Client: Which surface of the target does the binder cover?

Consultant: A largely nonpolar patch on a polyketide cyclase from Actinomycetes, formed by a helix near the C-terminus, neighbouring loops and strand edges, and the N-terminal tip. Structures and outcomes here are all computed predictions, and no experiment has confirmed them.

Client: Here is the target: MSMTVESITVERRVQSDRGTVWRTMSDLDRWAELVPTVTEISRIDGTGPITVGSRFRVRQPGLMAATYEITDWRPEEGFTWVARSAGVRTRADHWLRSDGAAVRLRLGIEWTGAGSRLVRLLYGRRTRRYLEQEAAAFARLAERPDGER

And the starting design, a 79-residue minibinder: DDDKKPKSRKEKFKLLRKALKVFIKGFKELLKEYKEAVKEHHHGHHHHHSEEKARRLKQELRDYIAFAVKIFSQLLKDQ

In silico complex, binder last:
Amino acid sequence: MSMTVESITVERRVQSDRGTVWRTMSDLDRWAELVPTVTEISRIDGTGPITVGSRFRVRQPGLMAATYEITDWRPEEGFTWVARSAGVRTRADHWLRSDGAAVRLRLGIEWTGAGSRLVRLLYGRRTRRYLEQEAAAFARLAERPDGER
Amino acid sequence: DDDKKPKSRKEKFKLLRKALKVFIKGFKELLKEYKEAVKEHHHGHHHHHSEEKARRLKQELRDYIAFAVKIFSQLLKDQ
């Protein structure tokens, strides 16, 4: 049997360059300050440069707290991290693509496992709203004049 | 699933009922696959692969039940 898969994707055009969007988005230790849908985030594997294998504890309103591990880290292109709980694997995608002088920011969530339909039922609308708010936050920060980030 | 507004008792029961239906459907699907994997293992076809499949599906059933307990506990706490 193939495991069930549920996914949500949002995309936003950001009037900035990839480097600026990446610097804002990749500043994970500051997400509780930068992203309105994150109340707490902390690195749990140590200090030093973020790389594949770096792990973060994340709390968001109305969602279960999760530990995410970086599985793909590509400066100025994006990153992916994965959280596992019994019955559900959650992959969060954060990708950037140049669009002329602007950037297309793509944020995605993929749930796999037997519990994925249950998660989509209970948390899907909130998850989409949070992805939209996250994308908007990165866009606002990246589009602001120098010194406001 | 509005995170800013309390749900009425009627709305909470409707959500619980729907979540329970989704859980039961997924449980039945996994249980069917597990039973089939156990049957294949006893009949001897590809012994190693069949045994691993049955073990994986048994663990998936356990994980699914544990996840459901966590989810329903959270739904009841959102009072």

How do they meet?

Consultant: Through two binder helices. The first lies along the target's Arg117, Leu118, Leu121 and Leu122 and reaches its Met1. The second covers the target's Met64, Ala86, Val88 and the helical face from Gly115 to Tyr123. Every edit is on the binder and applies to the best design so far.

Client: The first round makes D1H and F67N. What happens?

Consultant: The design is predicted to bind much more weakly. Binder Phe67, in the second helix, rests against the target's Met64, Ala86, Val88, Gly115 and Val119, while Asp1 hydrogen-bonds to the backbone of target Arg126. The edited binder has no reliable placement. A polar asparagine probably suits that greasy patch poorly, though the two effects can't be separated.

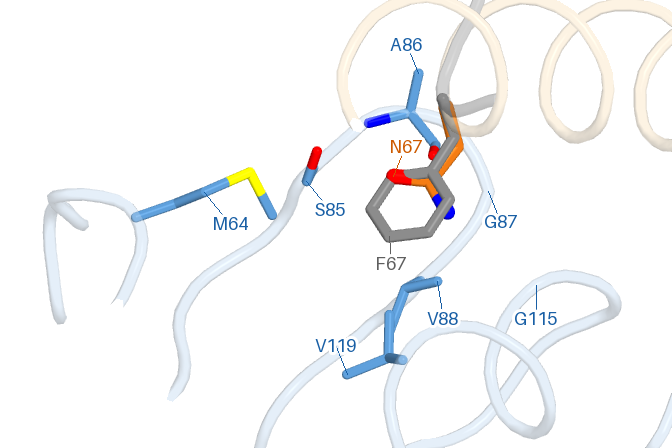
F67N beside target Met64, Ala86, Val88 and Val119, with the old side chain gray, the new one orange and target residues blue. These views use one predicted model apiece and draw its polar contacts as dashes; a bond that most other predictions lack is treated as absent in the text.

Client: What about V22A with D63M?

Consultant: That pair is expected to reduce affinity. In the first helix, Ala22 still meets the target's Arg117 and Leu118, but offers less surface than valine. In the second, Met63 only grazes target Ala86, where aspartate sat snugly. Binder Leu15 and Phe67 also lose contacts, suggesting a looser fit overall.

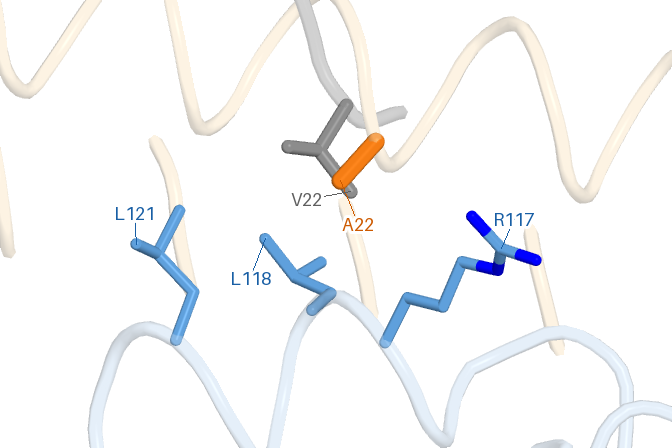
V22A with target Arg117, Leu118 and Leu121.

Client: And K25P with F67M?

Consultant: Together they are predicted to weaken binding greatly. Binder Met67 keeps most of phenylalanine's partners, but both it and Lys70 lose the target's Met64. Position 25 has no lasting target contact before or after. Proline there could still do harm by disrupting the first helix's backbone hydrogen bonds.

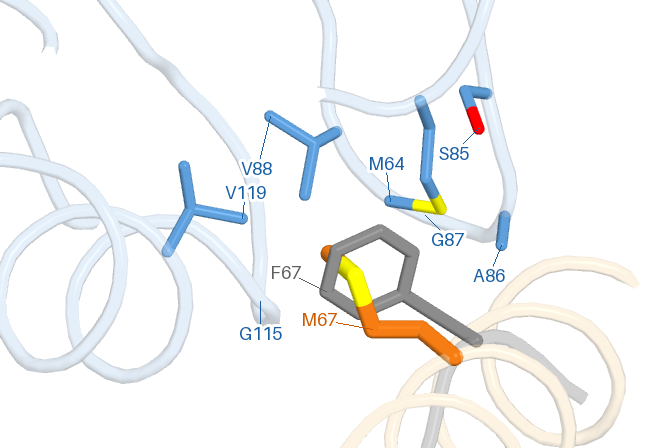
F67M among target Met64, Ala86, Val88, Gly115 and Val119.

Client: How do D1E and L15H fare?

Consultant: Affinity is expected to drop sharply. Binder Glu1 gives up aspartate's contacts with the target's Arg125 and Arg126. In the first helix, Leu15 lies against target Leu122, whereas the more polar His15 just brushes Leu121 and Leu122. Either loss could outweigh the new contact between binder Val22 and target Leu121.

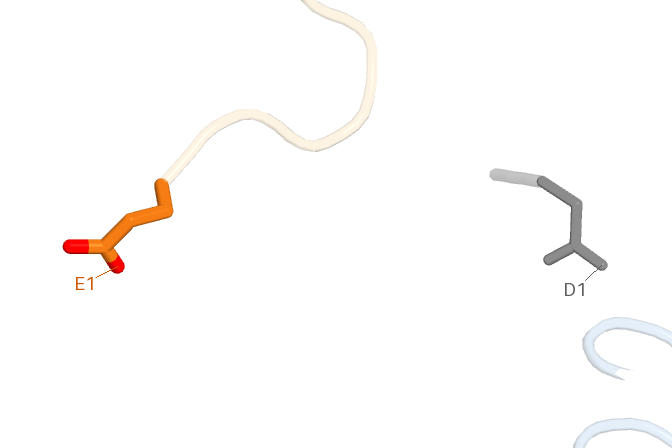
D1E, with the old binder laid onto the new pose and no target residue near enough to draw.

Client: Suppose we make A19W and K70W.

Consultant: The result is predicted to bind far more weakly. Binder Ala19 sits just at the edge of the target's Leu118, Leu121 and Leu122, and Lys70 leans on target Met64. With two tryptophans, no dependable arrangement emerges. Crowding is a plausible cause, especially where only a methyl group stood.

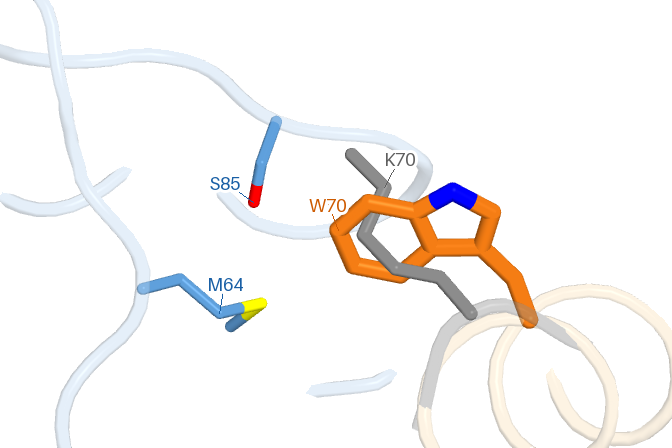
K70W near target Met64 and Ser85.

Client: What do K18R and F67L do?

Consultant: They are expected to enhance affinity, and both are carried forward. Binder Arg18 lies against target Leu121, as lysine did. Leu67 keeps the target's Val88 and Gly115 but has fewer partners than phenylalanine, so the contacts don't explain the gain. A compact nonpolar side chain may simply settle more easily there.

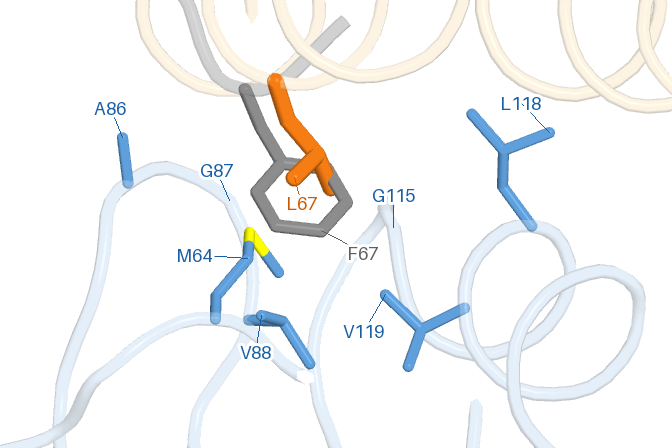
F67L with target Met64, Val88, Gly115 and Val119.

Client: Then K70R with Q74H?

Consultant: This version is predicted to bind more tightly and becomes the best design so far. In the second helix, Arg70 stays on the target's Met64 and adds a hydrogen bond to its Ala65 backbone. Gln74 had no stable partner, but His74 nestles against target Gly62, Leu63, Met64 and Tyr123, hydrogen-bonding to that tyrosine. A ring that both packs and bonds seems well suited here, although arginine may share the credit. Binder Asp3 loses a salt bridge to target Arg126 along the way.

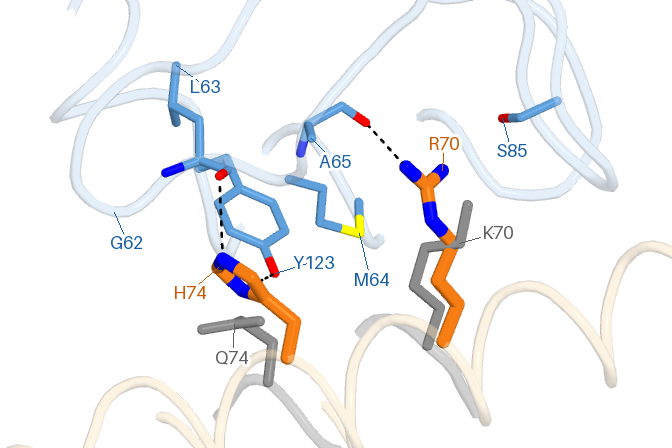
Q74H and K70R with target Gly62, Leu63, Met64, Ala65 and Tyr123, the old binder laid onto the new pose.

Client: What comes of L15Q and R18K?

Consultant: They are predicted to weaken binding. Binder Lys18 still reaches target Leu121, but Gln15 hardly meets Leu122, where leucine covered both. As with histidine earlier, a polar side chain probably matches these target leucines badly. Binder Arg70 also loses its backbone hydrogen bond, and Glu33 slips off target Met1.

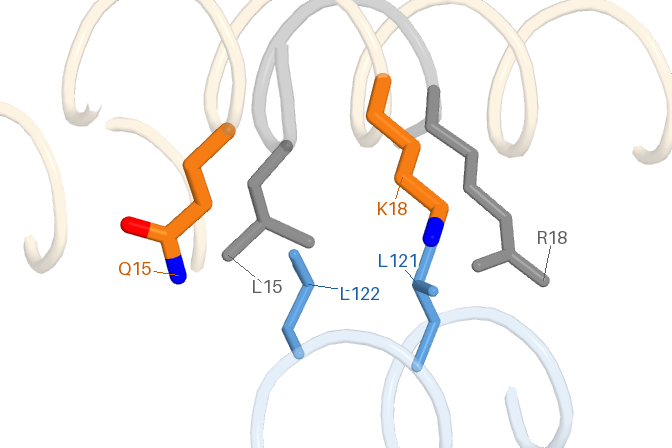
L15Q and R18K facing target Leu121 and Leu122.

Client: And E29L with L75I?

Consultant: Expect reduced affinity. Binder Leu29, in the first helix, gains a contact with target Met1 that glutamate lacked. Ile75, in the second, settles on target Leu122, whereas leucine only skimmed Tyr123. These added contacts leave the decline unexplained.

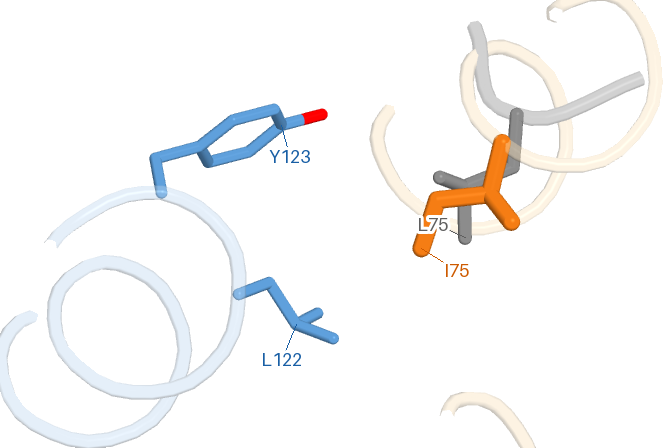
L75I beside target Leu122 and Tyr123.

Client: Where do D3N and H74Y lead?

Consultant: To a design predicted to bind much more weakly. Neutral Asn3, at the start of the binder's first helix, forfeits aspartate's salt bridge to target Arg129. Tyr74 holds none of histidine's contacts, and the neighbouring Arg70 and Ile71 lose their links to target Ala65 and Met64, respectively. Both the lost charge and the larger ring could contribute.

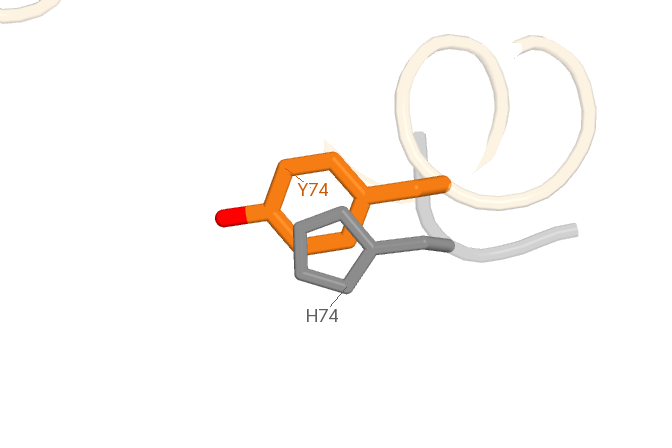
H74Y, with the old binder laid onto the new pose and no target residue within drawing range.

Client: How about E29I and Y64K?

Consultant: A large loss of affinity is expected. Binder Glu29 has no regular partner, but Tyr64, in the second helix, covers the target's Ala114 and Gly115. After the edits, the binder's position becomes uncertain. Those small target residues offer nothing to balance lysine's charge, which may be the trouble, though isoleucine could also matter.

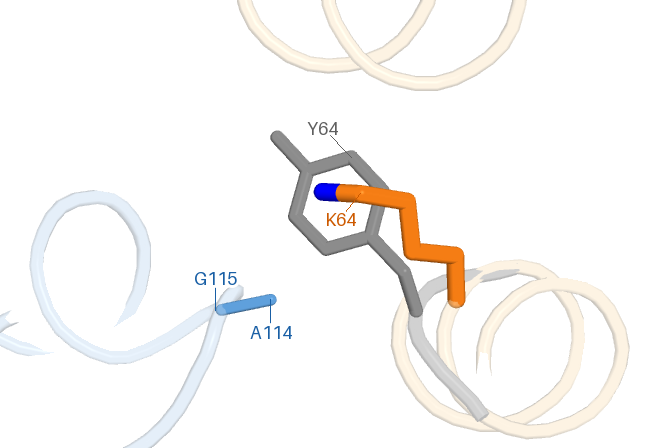
Y64K next to target Ala114 and Gly115.

Client: What follows from A19G and I71T?

Consultant: They are predicted to strengthen binding, so both stay. Binder Gly19 has only a faint touch on target Leu122, where alanine now sat closely. Thr71, in the second helix, keeps the target's Met64 and Tyr123 but releases Leu118 and Leu122. Meanwhile, binder Arg70 trades target Met64 and Ala65 for hydrogen bonds to Ser85 and the Ala86 backbone, and binder Glu60 bonds to target Ser2. The smaller side chains may let the helices reseat and form these bonds.

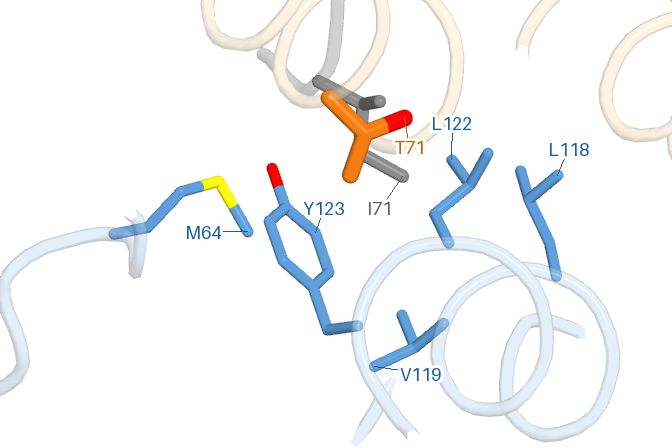
I71T with target Met64, Leu118, Leu122 and Tyr123.

Client: And Y64L with A66E?

Consultant: Predicted affinity is essentially unchanged, and the edits aren't kept. Binder Leu64 holds target Ala114 but loses Gly115, while Glu66 lies closer against target Ala86 than alanine did. Binder Arg70 loses its new hydrogen bonds, and Glu60 switches to the backbone of target Met1 and Ser2. Gains and losses appear to cancel.

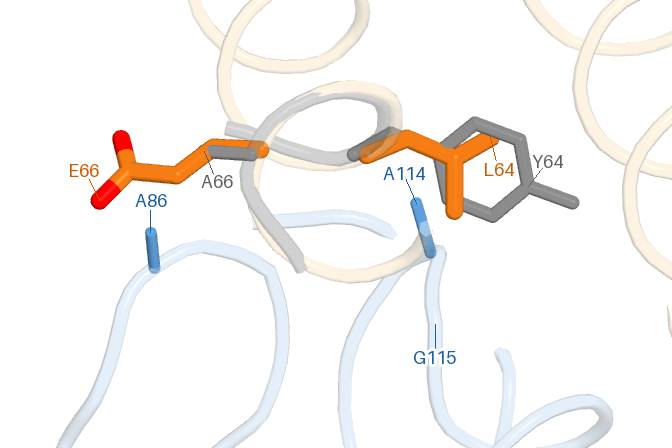
Y64L and A66E with target Ala86, Ala114 and Gly115.

Client: What is the effect of D63E and H74W?

Consultant: They are expected to reduce affinity severely. Binder Glu63 stays on target Ala86, as aspartate did, but Trp74 loses the whole histidine site. The binder shifts, and its Glu60 and Arg70 lose their hydrogen bonds. The double ring is probably too bulky between the target's Met64 loop and Tyr123.

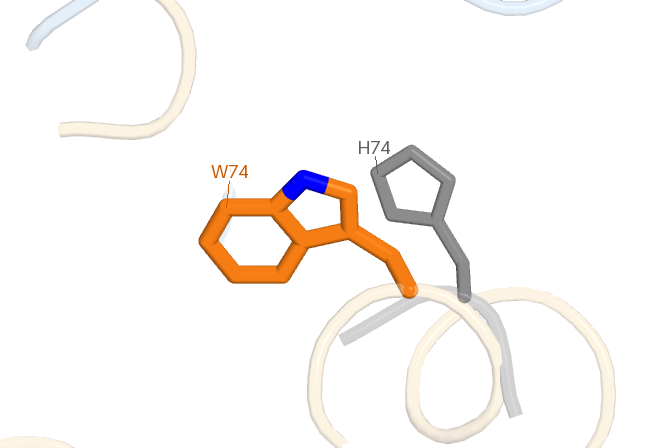
H74W, with the old binder laid onto the new pose and no target residue close enough to show.

Client: What about L30Y and E33Q?

Consultant: That design is predicted to bind more weakly. In the first helix, Tyr30 reaches the target's Met1 and Ala114, where leucine merely skirted Ala114. However, Gln33 nearly lets go of glutamate's partner, target Met1, and binder His74 loses target Gly62. The extra bulk may disturb the fit elsewhere.

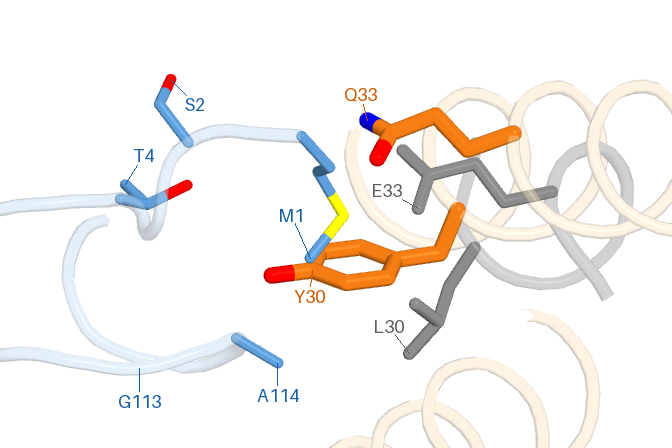
L30Y and E33Q near target Met1, Ser2 and Ala114.

Client: And E33S with H74Y?

Consultant: These are predicted to weaken binding. The short binder Ser33 scarcely reaches target Met1. This time Tyr74 keeps histidine's packing partners, so tyrosine can fit, but it hydrogen-bonds to the target's Leu63 backbone instead of Tyr123. Binder Leu75 loses target Leu122 and Tyr123, and Glu60 loses target Ser2. Those losses apparently outweigh some new packing elsewhere.

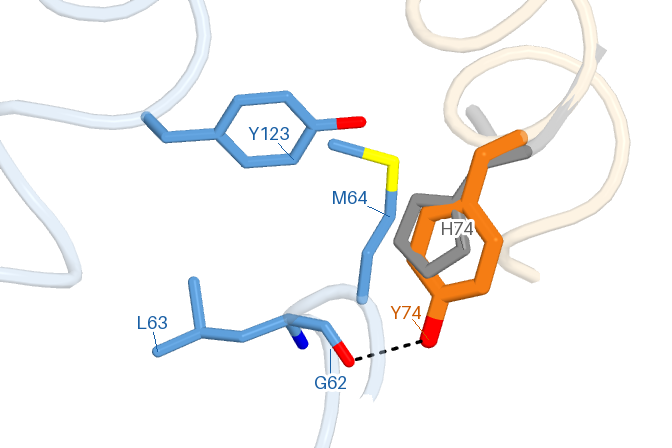
H74Y with target Gly62, Leu63, Met64 and Tyr123.

Client: How do L57I and L75V turn out?

Consultant: They are expected to leave affinity about the same, and neither is adopted. Binder position 57, in the second helix, has no persistent contact either way. Val75 keeps target Leu122 but loses Tyr123, while binder Phe72 picks up target Leu118, perhaps compensating.

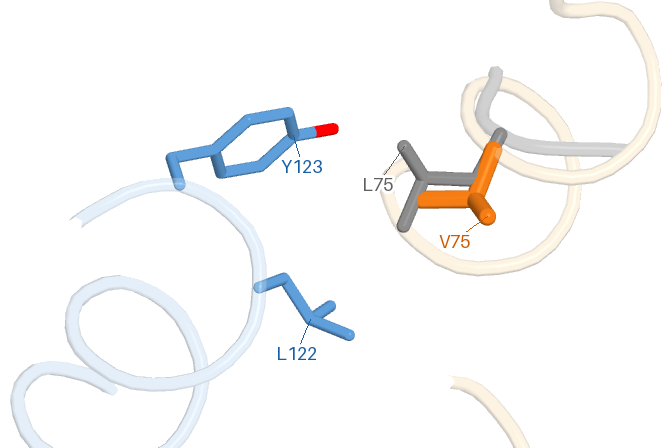
L75V beside target Leu122 and Tyr123.

Client: Which design is best overall?

Consultant: The one carrying K18R, A19G, F67L, K70R, I71T and Q74H. It is predicted to bind far more tightly than the start, with a confidently modelled interface.

Its sequence is: DDDKKPKSRKEKFKLLRRGLKVFIKGFKELLKEYKEAVKEHHHGHHHHHSEEKARRLKQELRDYIALAVRTFSHLLKDQ

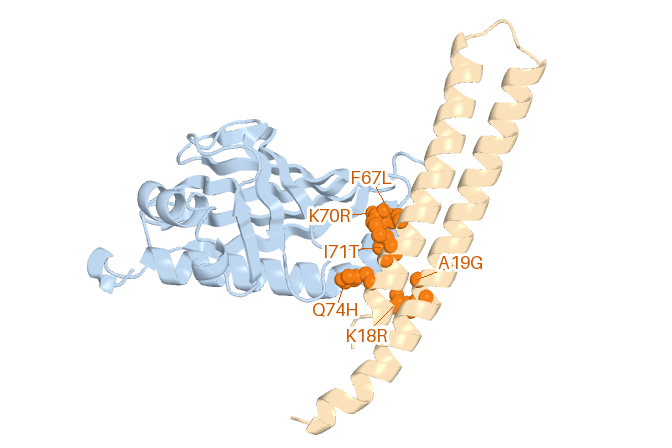
The final complex, with the target pale blue, the binder pale orange and side chains that differ from the start as orange spheres.

Client: So what does this target want from a binder?

Consultant: The predictions favor a nonpolar centre bordered by hydrogen bonds, though paired edits make each position's role an inference. On the binder's first helix, Leu15, Val22 and Arg18 cover the target's leucine-rich helix, position 19 stays tiny, and Glu33 reaches target Met1.

On the second helix, they favor an uncharged, sizeable side chain at 64 over target Ala114, leucine at 67 against target Val88 and Gly115, and a small threonine at 71. Phe72 and Leu75 cover target Leu122, with valine apparently tolerated at 75. His74 packs by the target's Met64 loop and bonds to its Tyr123, while Arg70 and Glu60 bond to target Ser85 and Ser2, respectively.

They disfavor polar replacements at binder positions 15 and 67, lysine at 64, proline within the first helix, larger rings at 74, and the tryptophan pair at 19 and 70. Added contact alone is an unreliable guide, since smaller side chains feature in two of the predicted gains.